The target is a coil containing protein from Autolykiviridae.

Target sequence: MNKFELVSVEEVLAKMPKSIHQHVELVKEQMRENIQHGYKFNDLYVLFEPWDKTLMVQCVEGKGLNSEFVEALYKAAINNGFEYIQFVTPHKGLHRMVKELKPERVEYRYICKLSEVNL

Starting binder sequence: SLEKEKIKVKKVQMRLNIFNLQGDASKPEIQVAIDFELKGKDYRVEIIKNFKDAEKFEKTGKEVKKLLKEFKEKAKKGVTLKDLKELVEKIENL

Backbone model:
């Protein structure tokens, strides 16, 4: 990770309060179990989680969410053997910044409880 | 019947997704994936549950983790496709 620096649980909690305020104990547990990993890129903080060949971007908080970050993320993911990057956000503005990654459209999933279906 | 067929559980995964960008949260998700072999072929089942409430999300996550741990222990002794279907149903009904 060229410009990505690994950060501690304590730094994640201090620097990403908006992202994790309702999930402090969950994030502590996930990081301590090496499931989620905290990094910083300049003044931007991120939580990553590997899932098979997908690099999951769980949370992003701070300054510098821009094309420089997106390019660095792309390169880091490929260099680490990932085939996909996945992120989910309600924020429409992010699409312009990440369109070079050719993201697939976010899909709604429907889960049907068969015991509640009357056919 | 196919439901009584034994399966070989290859991988059990759970992910707790909080998806938050600069304080703008998506609905948190519990995601489960189970890879298994049935009659010489490989299969994967995935479950995704979305939540509006952070407390229900985290409580349900703990319950799912417990169910998966129990299933993994049972799988060491042998499980069937019916056992997998029952697990999936339990998770979806949480």
């Amino acid at each position: 990770m060229n410009k990505f620096e690994l950060v501690s649980v304590e730094e994640v909690l201090a620097k990403m309060p908006k992202s994790i305020h309702q999930h402090v104990e969950l994030v502590k547990e996930q990081m301590r179990e090496n499931i989620q990993h905290g990094y910083k890129f300049n003044d931007l903080y991120v939580l990553f989680e590997p899932w098979d060949k997908t690099l999951m971007v769980q949370c992003v908080e701070g300054k510098g969410l821009n094309s420089e970050f997106v390019e660095a993320l792309y390169k880091a993911a490929i260099n680490n053997g990932f085939e996909y990057i996945q992120f989910v956000t309600p924020h429409k503005g992010l699409h312009r910044m990440v369109k070079e990654l050719k993201p697939e459209r976010v899909e709604y999933r429907y889960i049907c409880k068969l015991s509640e279906v009357n056919l | 019947s196919l439901e009584k067929e034994k399966i070989k559980v290859k991988k059990v995964q759970m992910r707790l997704n909080i998806f938050n960008l600069q304080g703008d949260a998506s609905k948190p998700e519990i995601q489960v994936a189970i890879d298994f072999e049935l009659k010489g072929k490989d299969y994967r089942v995935e479950i995704i549950k979305n939540f509006k409430d952070a407390e229900k999300f985290e409580k349900t996550g703990k319950e799912v983790k417990k169910l998966l741990k129990e299933f993994k222990e049972k799988a060491k002794k042998g499980v069937t496709l019916k056992d997998l279907k029952e697990l999936v149903e339990k998770i979806e009904n949480l």

All structures and effects on binding described here are computed predictions, and none has been measured in an experiment.

The first variant changes the binder by Q13F, R44I and F57L. Q13 lies against target W51 and hydrogen-bonds to target D52, R44 forms a salt bridge with that aspartate, and F57 rests on target H23 and L26. The variant ranks far worse than the starting design, with no reliable placement on the target. Neither phenylalanine nor isoleucine can hydrogen-bond to D52 through its side chain, a plausible cost, though the loss of the ring at 57 may also matter.

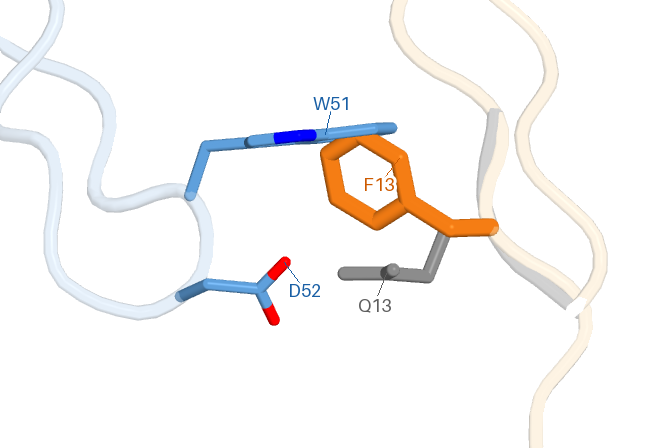
Q13F overlaid on the earlier design's pose near target W51 and D52, with the old side chain gray, the new one orange and target residues blue. Throughout, dashed lines are the polar contacts of just the one model drawn; a bond that most other predictions lack is treated as absent in the text.

Next come R15Y, L16H and E92Q. In the binder's first strand, R15 lies along target E49, W51 and M56, and L16 touches target L26; E92 has no lasting contact. This variant underperforms the start in silico. Y15 retains only W51, while H16 keeps L26 and adds a backbone hydrogen bond to target Q30. Binder Q13 and A33 also slip off W51, so the packing around the tryptophan appears to suffer.

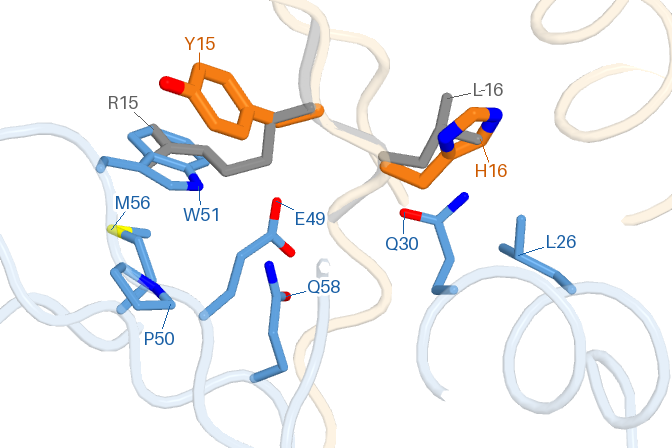
L16H and R15Y with target L26, Q30, E49, W51 and M56.

R15D, I18H and L21W all fall in that strand. Beyond R15, binder I18 touches target H23 and C59, and L21 nestles among target V60, L65, T89 and L94. The result is far inferior by the score, and its binding mode is uncertain. Aspartate could be repelled by target E49, histidine is more polar than isoleucine, and tryptophan may be too bulky; these effects cannot be separated.

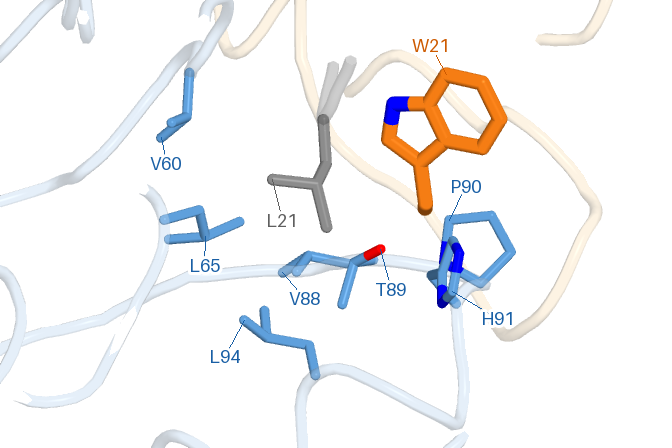
L21W overlaid on the earlier pose, among target V60, L65, T89 and L94.

Q31H is paired with E58Y. Q31, in the binder's second strand, contacts target W51, and E58, in its first helix, hydrogen-bonds to target H23. The pair ranks worse than the start. No dependable pose emerges, so the contacts offer no explanation.

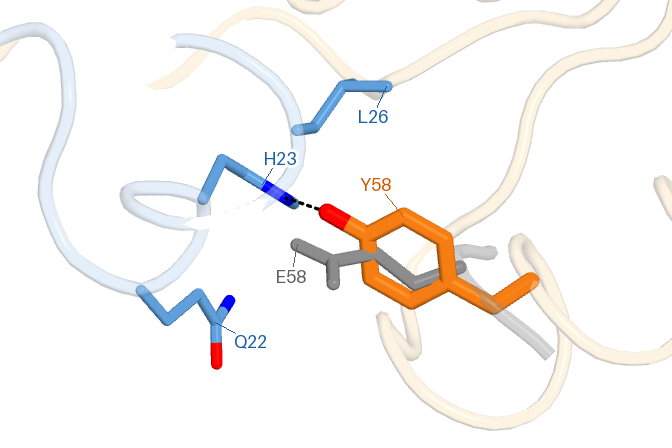
E58Y beside target Q22, H23 and L26.

Another variant combines L16M, at the binder's contact with target L26, and E58I, at its hydrogen bond to target H23. It is inferior by the score. M16 and I58 both touch L26, but the hydrogen bond is gone and binder L21 loses target L65. Extra hydrophobic contact may be poor compensation for a polar partner to H23.

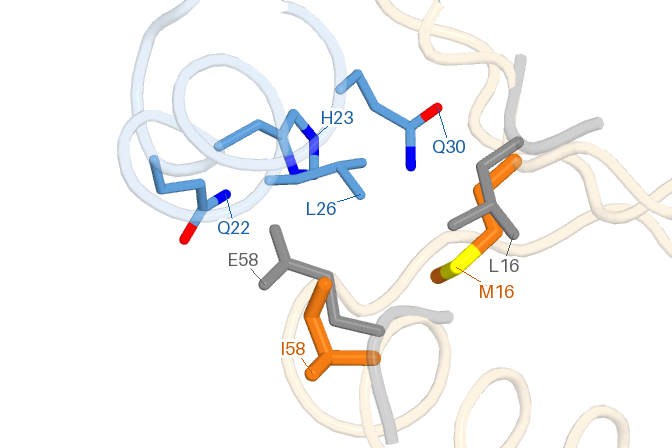
L16M and E58I near target Q22, H23, L26 and Q30.

A54M and F57Y alter the binder helix where A54 meets target Q22 and F57 covers target H23 and L26. The ranking is far worse, and the model cannot place the binder with confidence. Both side chains grow and might crowd the facing target helix.

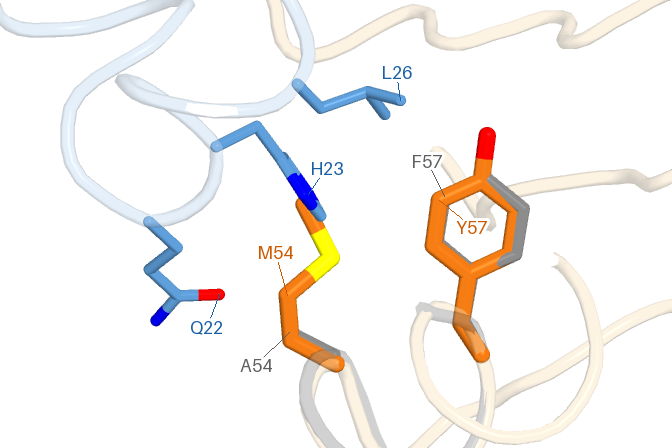
F57Y and A54M overlaid on the earlier pose, facing target Q22, H23 and L26.

F19Y, A33F and F57L are tried together. Binder F19 sits on target M56, Q58 and V88, A33 adjoins target W51, and F57 contacts target H23 and L26. The variant underperforms by a wide margin in silico and has no trustworthy pose. Three packing sites change at once, so the cause could be the added hydroxyl, the added bulk or the missing ring.

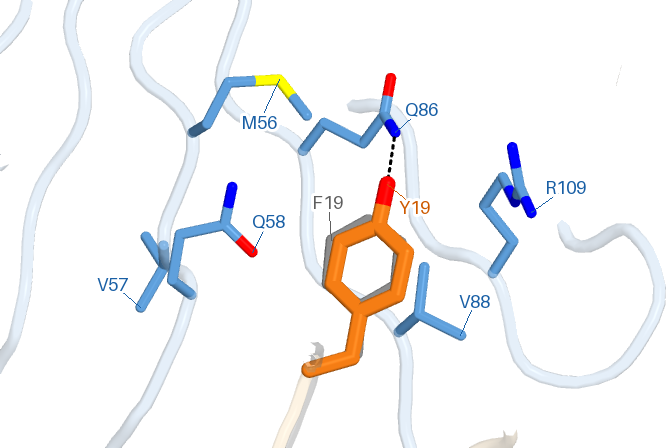
F19Y near target M56, Q58 and V88.

R15E reverses the binder's charge beside target E49, W51 and M56, and accompanies K49R at a binder position with no persistent contact. This variant ranks far worse, leaving the pose unresolved. As with R15D, placing a carboxylate near target E49 is a likely liability.

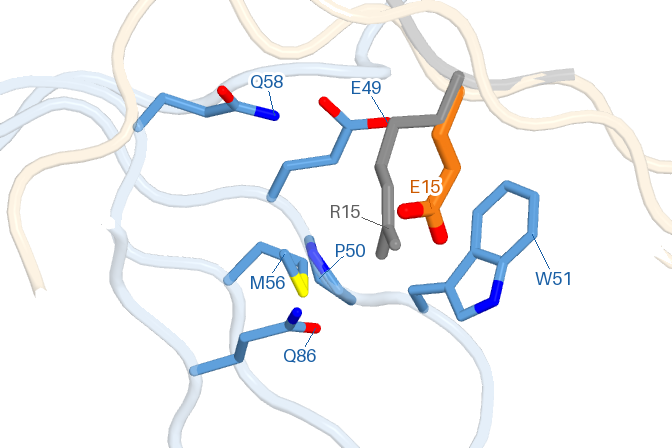
R15E overlaid on the earlier pose, near target E49, W51 and M56.

The next substitutions are N17R and Q22N. Binder N17 hydrogen-bonds to target Q58, while Q22 touches target E61 and hydrogen-bonds to the backbone of target V60 and G62. The variant outperforms the start in silico and becomes the running best, with both substitutions carried forward. R17 extends along target E49, M56 and Q58 and forms a salt bridge with E49; N22 preserves the glutamine's contacts. Binder L16 gains a backbone hydrogen bond to target Q30, although F19 loses its own to target Q58. The new charge pair is the likeliest benefit, but it is not tested alone.

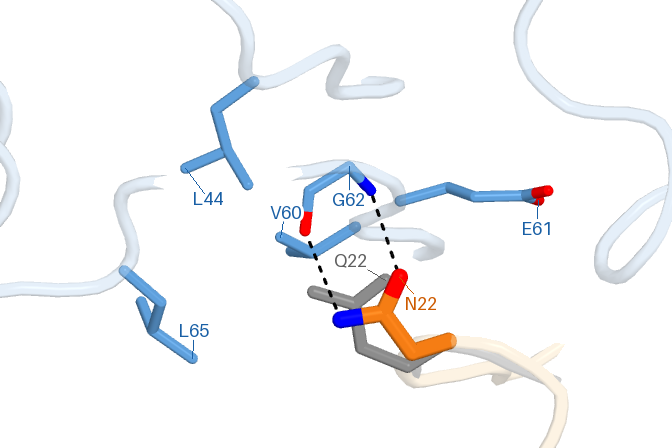
Q22N beside target V60, E61 and G62.

On this new background, F19I and Q31L replace the binder ring on target M56, Q58 and V88 and the amide against target W51. The variant is far inferior to the running best by the score, with no convincing pose. A branched aliphatic side chain may be a poor stand-in for the flat ring at 19, though L31 could contribute.

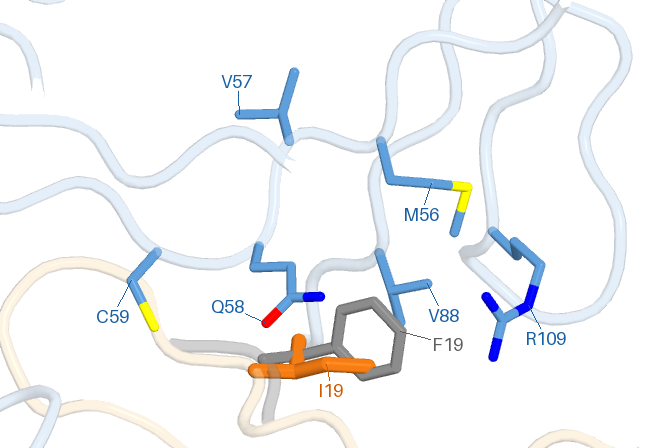
F19I with target M56, Q58 and V88.

F19G removes that same side chain, while E29K alters a binder glutamate that forms a salt bridge with target R109. The combination ranks far worse and cannot be placed reliably. Glycine offers little packing and tends to destabilize strands, and lysine would set a positive charge against R109. Either could account for the result.

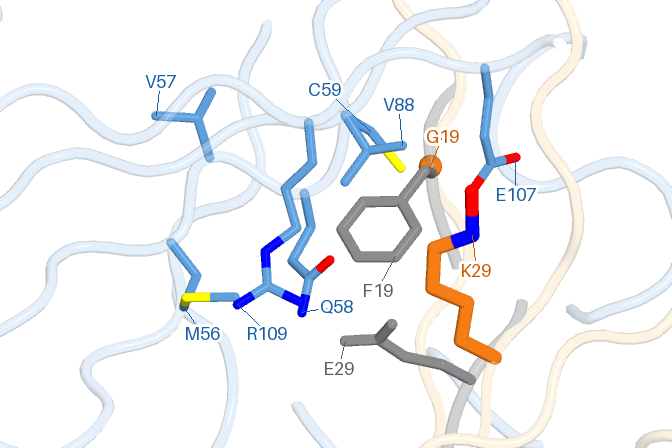
F19G and E29K near target M56, V88, E107 and R109.

A54V and F57D return to the binder helix, where A54 now only grazes target Q22 and H23 and F57 lies on target H23 and L26. In silico the variant underperforms badly, and its pose is doubtful. Aspartate is ill suited to a leucine surface. Since variants with leucine or tyrosine at 57 also lose, phenylalanine may fit especially well, although other substitutions accompany each test.

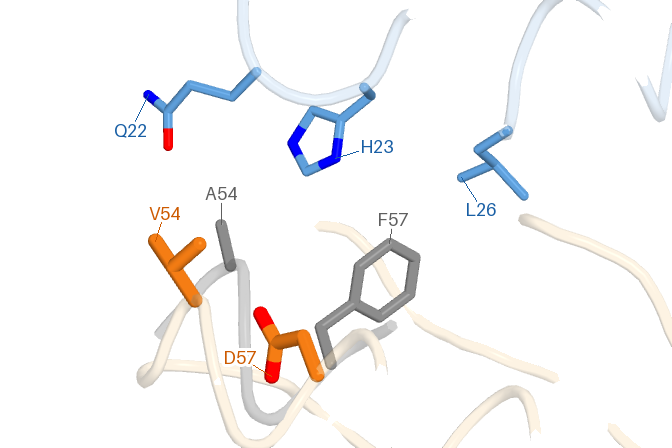
F57D and A54V overlaid on the earlier pose, by target Q22, H23 and L26.

L21Y, K27S and Q31H follow. In the running best, binder L21 contacts target V60, L65 and H91, K27 lies along target R105 and E107, and Q31 touches target W51. This variant is superior by the score and becomes the running best, retaining all three substitutions. Y21 settles against target V57, Q58, V60, F87 and T89 and hydrogen-bonds to the backbone of V57 and V88. H31 stays on W51, while S27 has no stable contact in this model. Tyrosine probably helps by combining a ring for packing with a hydroxyl that can satisfy backbone groups, though the credit cannot be divided.

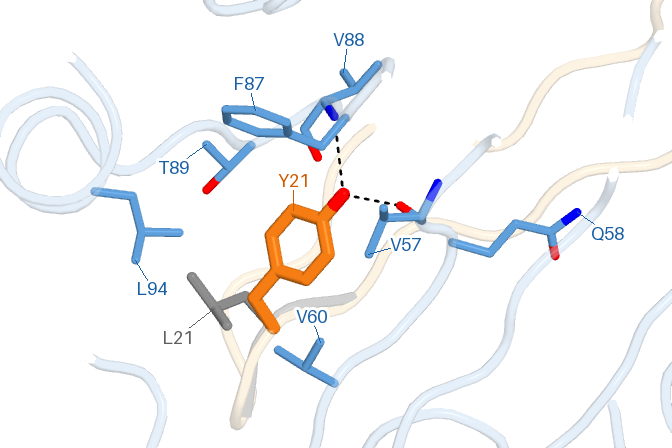
L21Y among target V57, Q58, V60, F87, V88 and T89.

R17P replaces the binder arginine paired with target E49, and H31Q restores glutamine against target W51. The variant ranks far worse than the running best. P17 still touches target M56 and Q58, and Q31 still touches W51, but the salt bridge disappears, as does the backbone bond from binder L16 to target Q30. Lost charge pairing and proline's poor fit in a strand are both plausible causes.

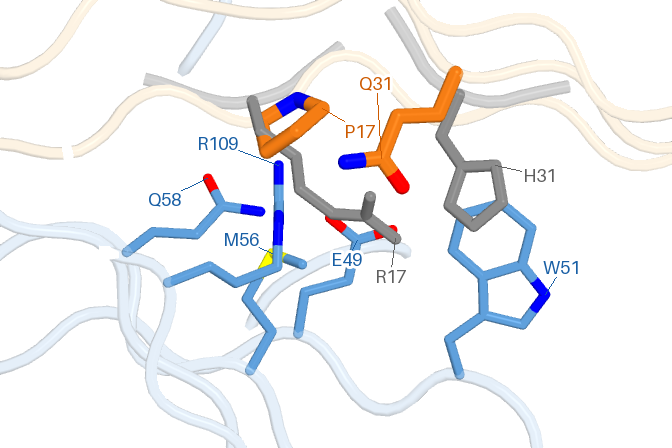
R17P and H31Q with target E49, W51, M56 and Q58.

N50T, at a binder position without sustained target contact, is combined with E58Y, where the glutamate touches and hydrogen-bonds to target H23. The variant outperforms the running best in silico and takes its place, so both substitutions stay. T50 likewise makes no lasting contact. Y58 keeps a hydrogen bond to H23 and packs against both H23 and target L26, and binder I18 regains a backbone bond to target Q58. Tyrosine may succeed by adding the packing that isoleucine offered without sacrificing the polar contact. Yet E58Y with Q31H ranked worse on the starting design, so any benefit seems to depend on the surrounding sequence.

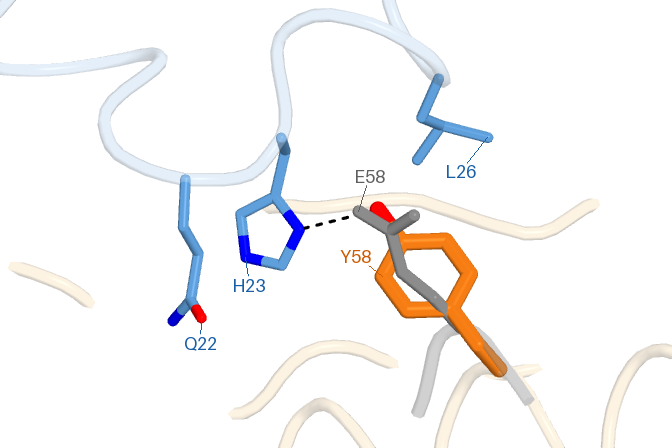
E58Y next to target Q22, H23 and L26.

F19S and A54H change the binder ring that now rests on target M56 and V88 and the alanine that skims target Q22 and H23. The result is inferior by the score. S19 hydrogen-bonds to the backbone of target Q58 and V88, and H54 to target Q22, but binder Y21 loses its packing on target V57 and its bond to V88. The new polar contacts apparently fail to repay the lost packing.

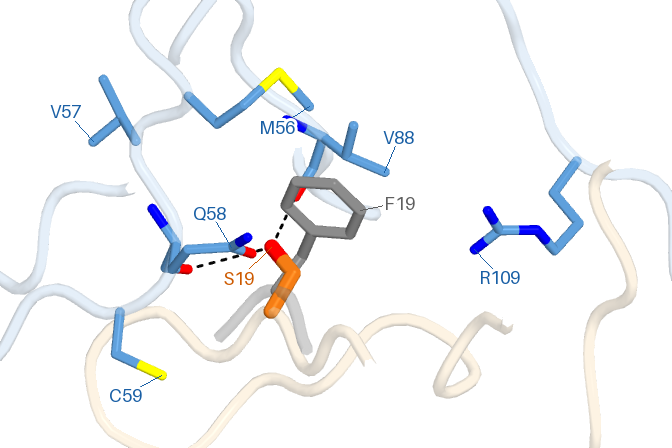
F19S near target M56, V57, Q58 and V88.

R17I and R44M replace the binder arginines that form salt bridges with target E49 and D52, respectively. This variant ranks far worse and lacks a credible pose. Hydrophobic side chains cannot pair with carboxylates, which suggests that at least one of these charges matters.

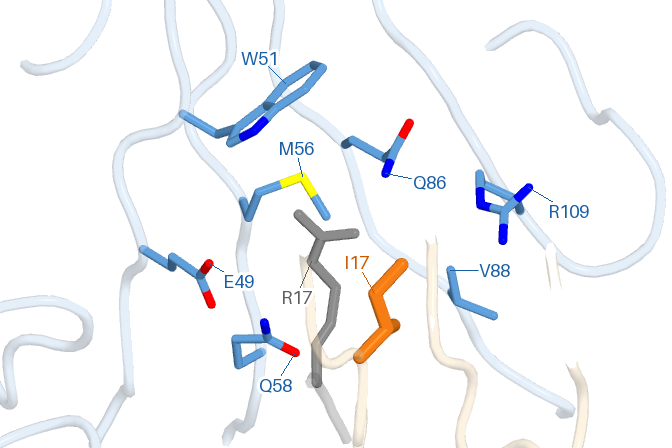
R17I with target E49, W51, M56 and Q58.

F19L and A54V act on the binder's contact with target M56 and V88 and its light touch on target Q22 and H23. The variant underperforms the running best in silico. L19 keeps V88 but loses M56. V54 packs against Q22 and H23, while neighboring binder F57 loses target L26. Leucine may be too small to span its site, and valine may nudge the helix away.

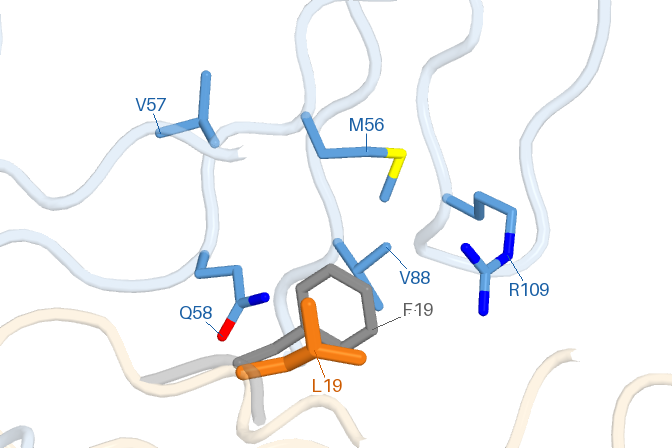
F19L near target M56, Q58 and V88.

The overall best is the variant that introduced N50T and E58Y, and it also carries N17R, L21Y, Q22N, K27S and Q31H. It ranks far better than the start, and its interface is predicted with confidence.

Final binder sequence: SLEKEKIKVKKVQMRLRIFNYNGDASSPEIHVAIDFELKGKDYRVEIIKTFKDAEKFYKTGKEVKKLLKEFKEKAKKGVTLKDLKELVEKIENL

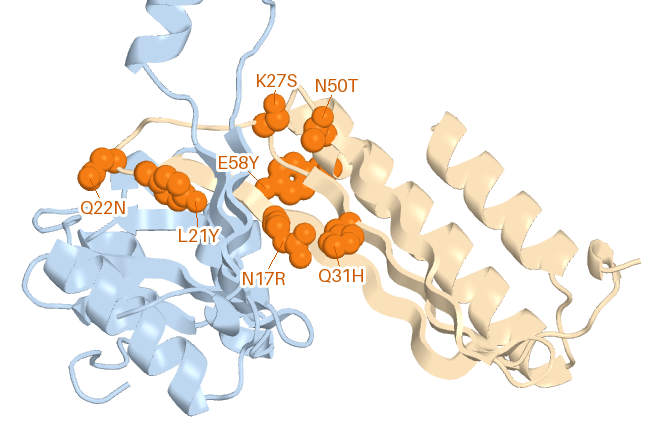
The whole final complex, with the target pale blue, the binder pale orange and side chains that differ from the start as orange spheres.

The predictions favor a binder strand that runs along target Q58 to V60, held by backbone hydrogen bonds from binder I18, N20 and N22. Around target E49 and D52 they favor positive charge: binder R15 and R17 pair with E49, and K11 and R44 with D52. Binder Q13, R15, H31 and A33 surround target W51. Elsewhere, binder E29 complements target R109, K52 pairs with target E104, and the loop carrying S27 hydrogen-bonds to target R105 and E107 in the final model.

Aromatic side chains appear to suit the main packing sites. Binder position 19 favors phenylalanine across target M56 and V88, and position 21 a tyrosine whose hydroxyl can reach the target backbone. On the binder helix, F57 covers target L26, while Y58 both packs and hydrogen-bonds at target H23.

The predictions argue against acids at binder position 15, uncharged replacements for R17 or R44, a positive charge at 29, exchanging F19 or F57, and enlarging A54. Because every variant combines substitutions, these preferences are inferences about individual positions, and their effect on affinity is only a prediction.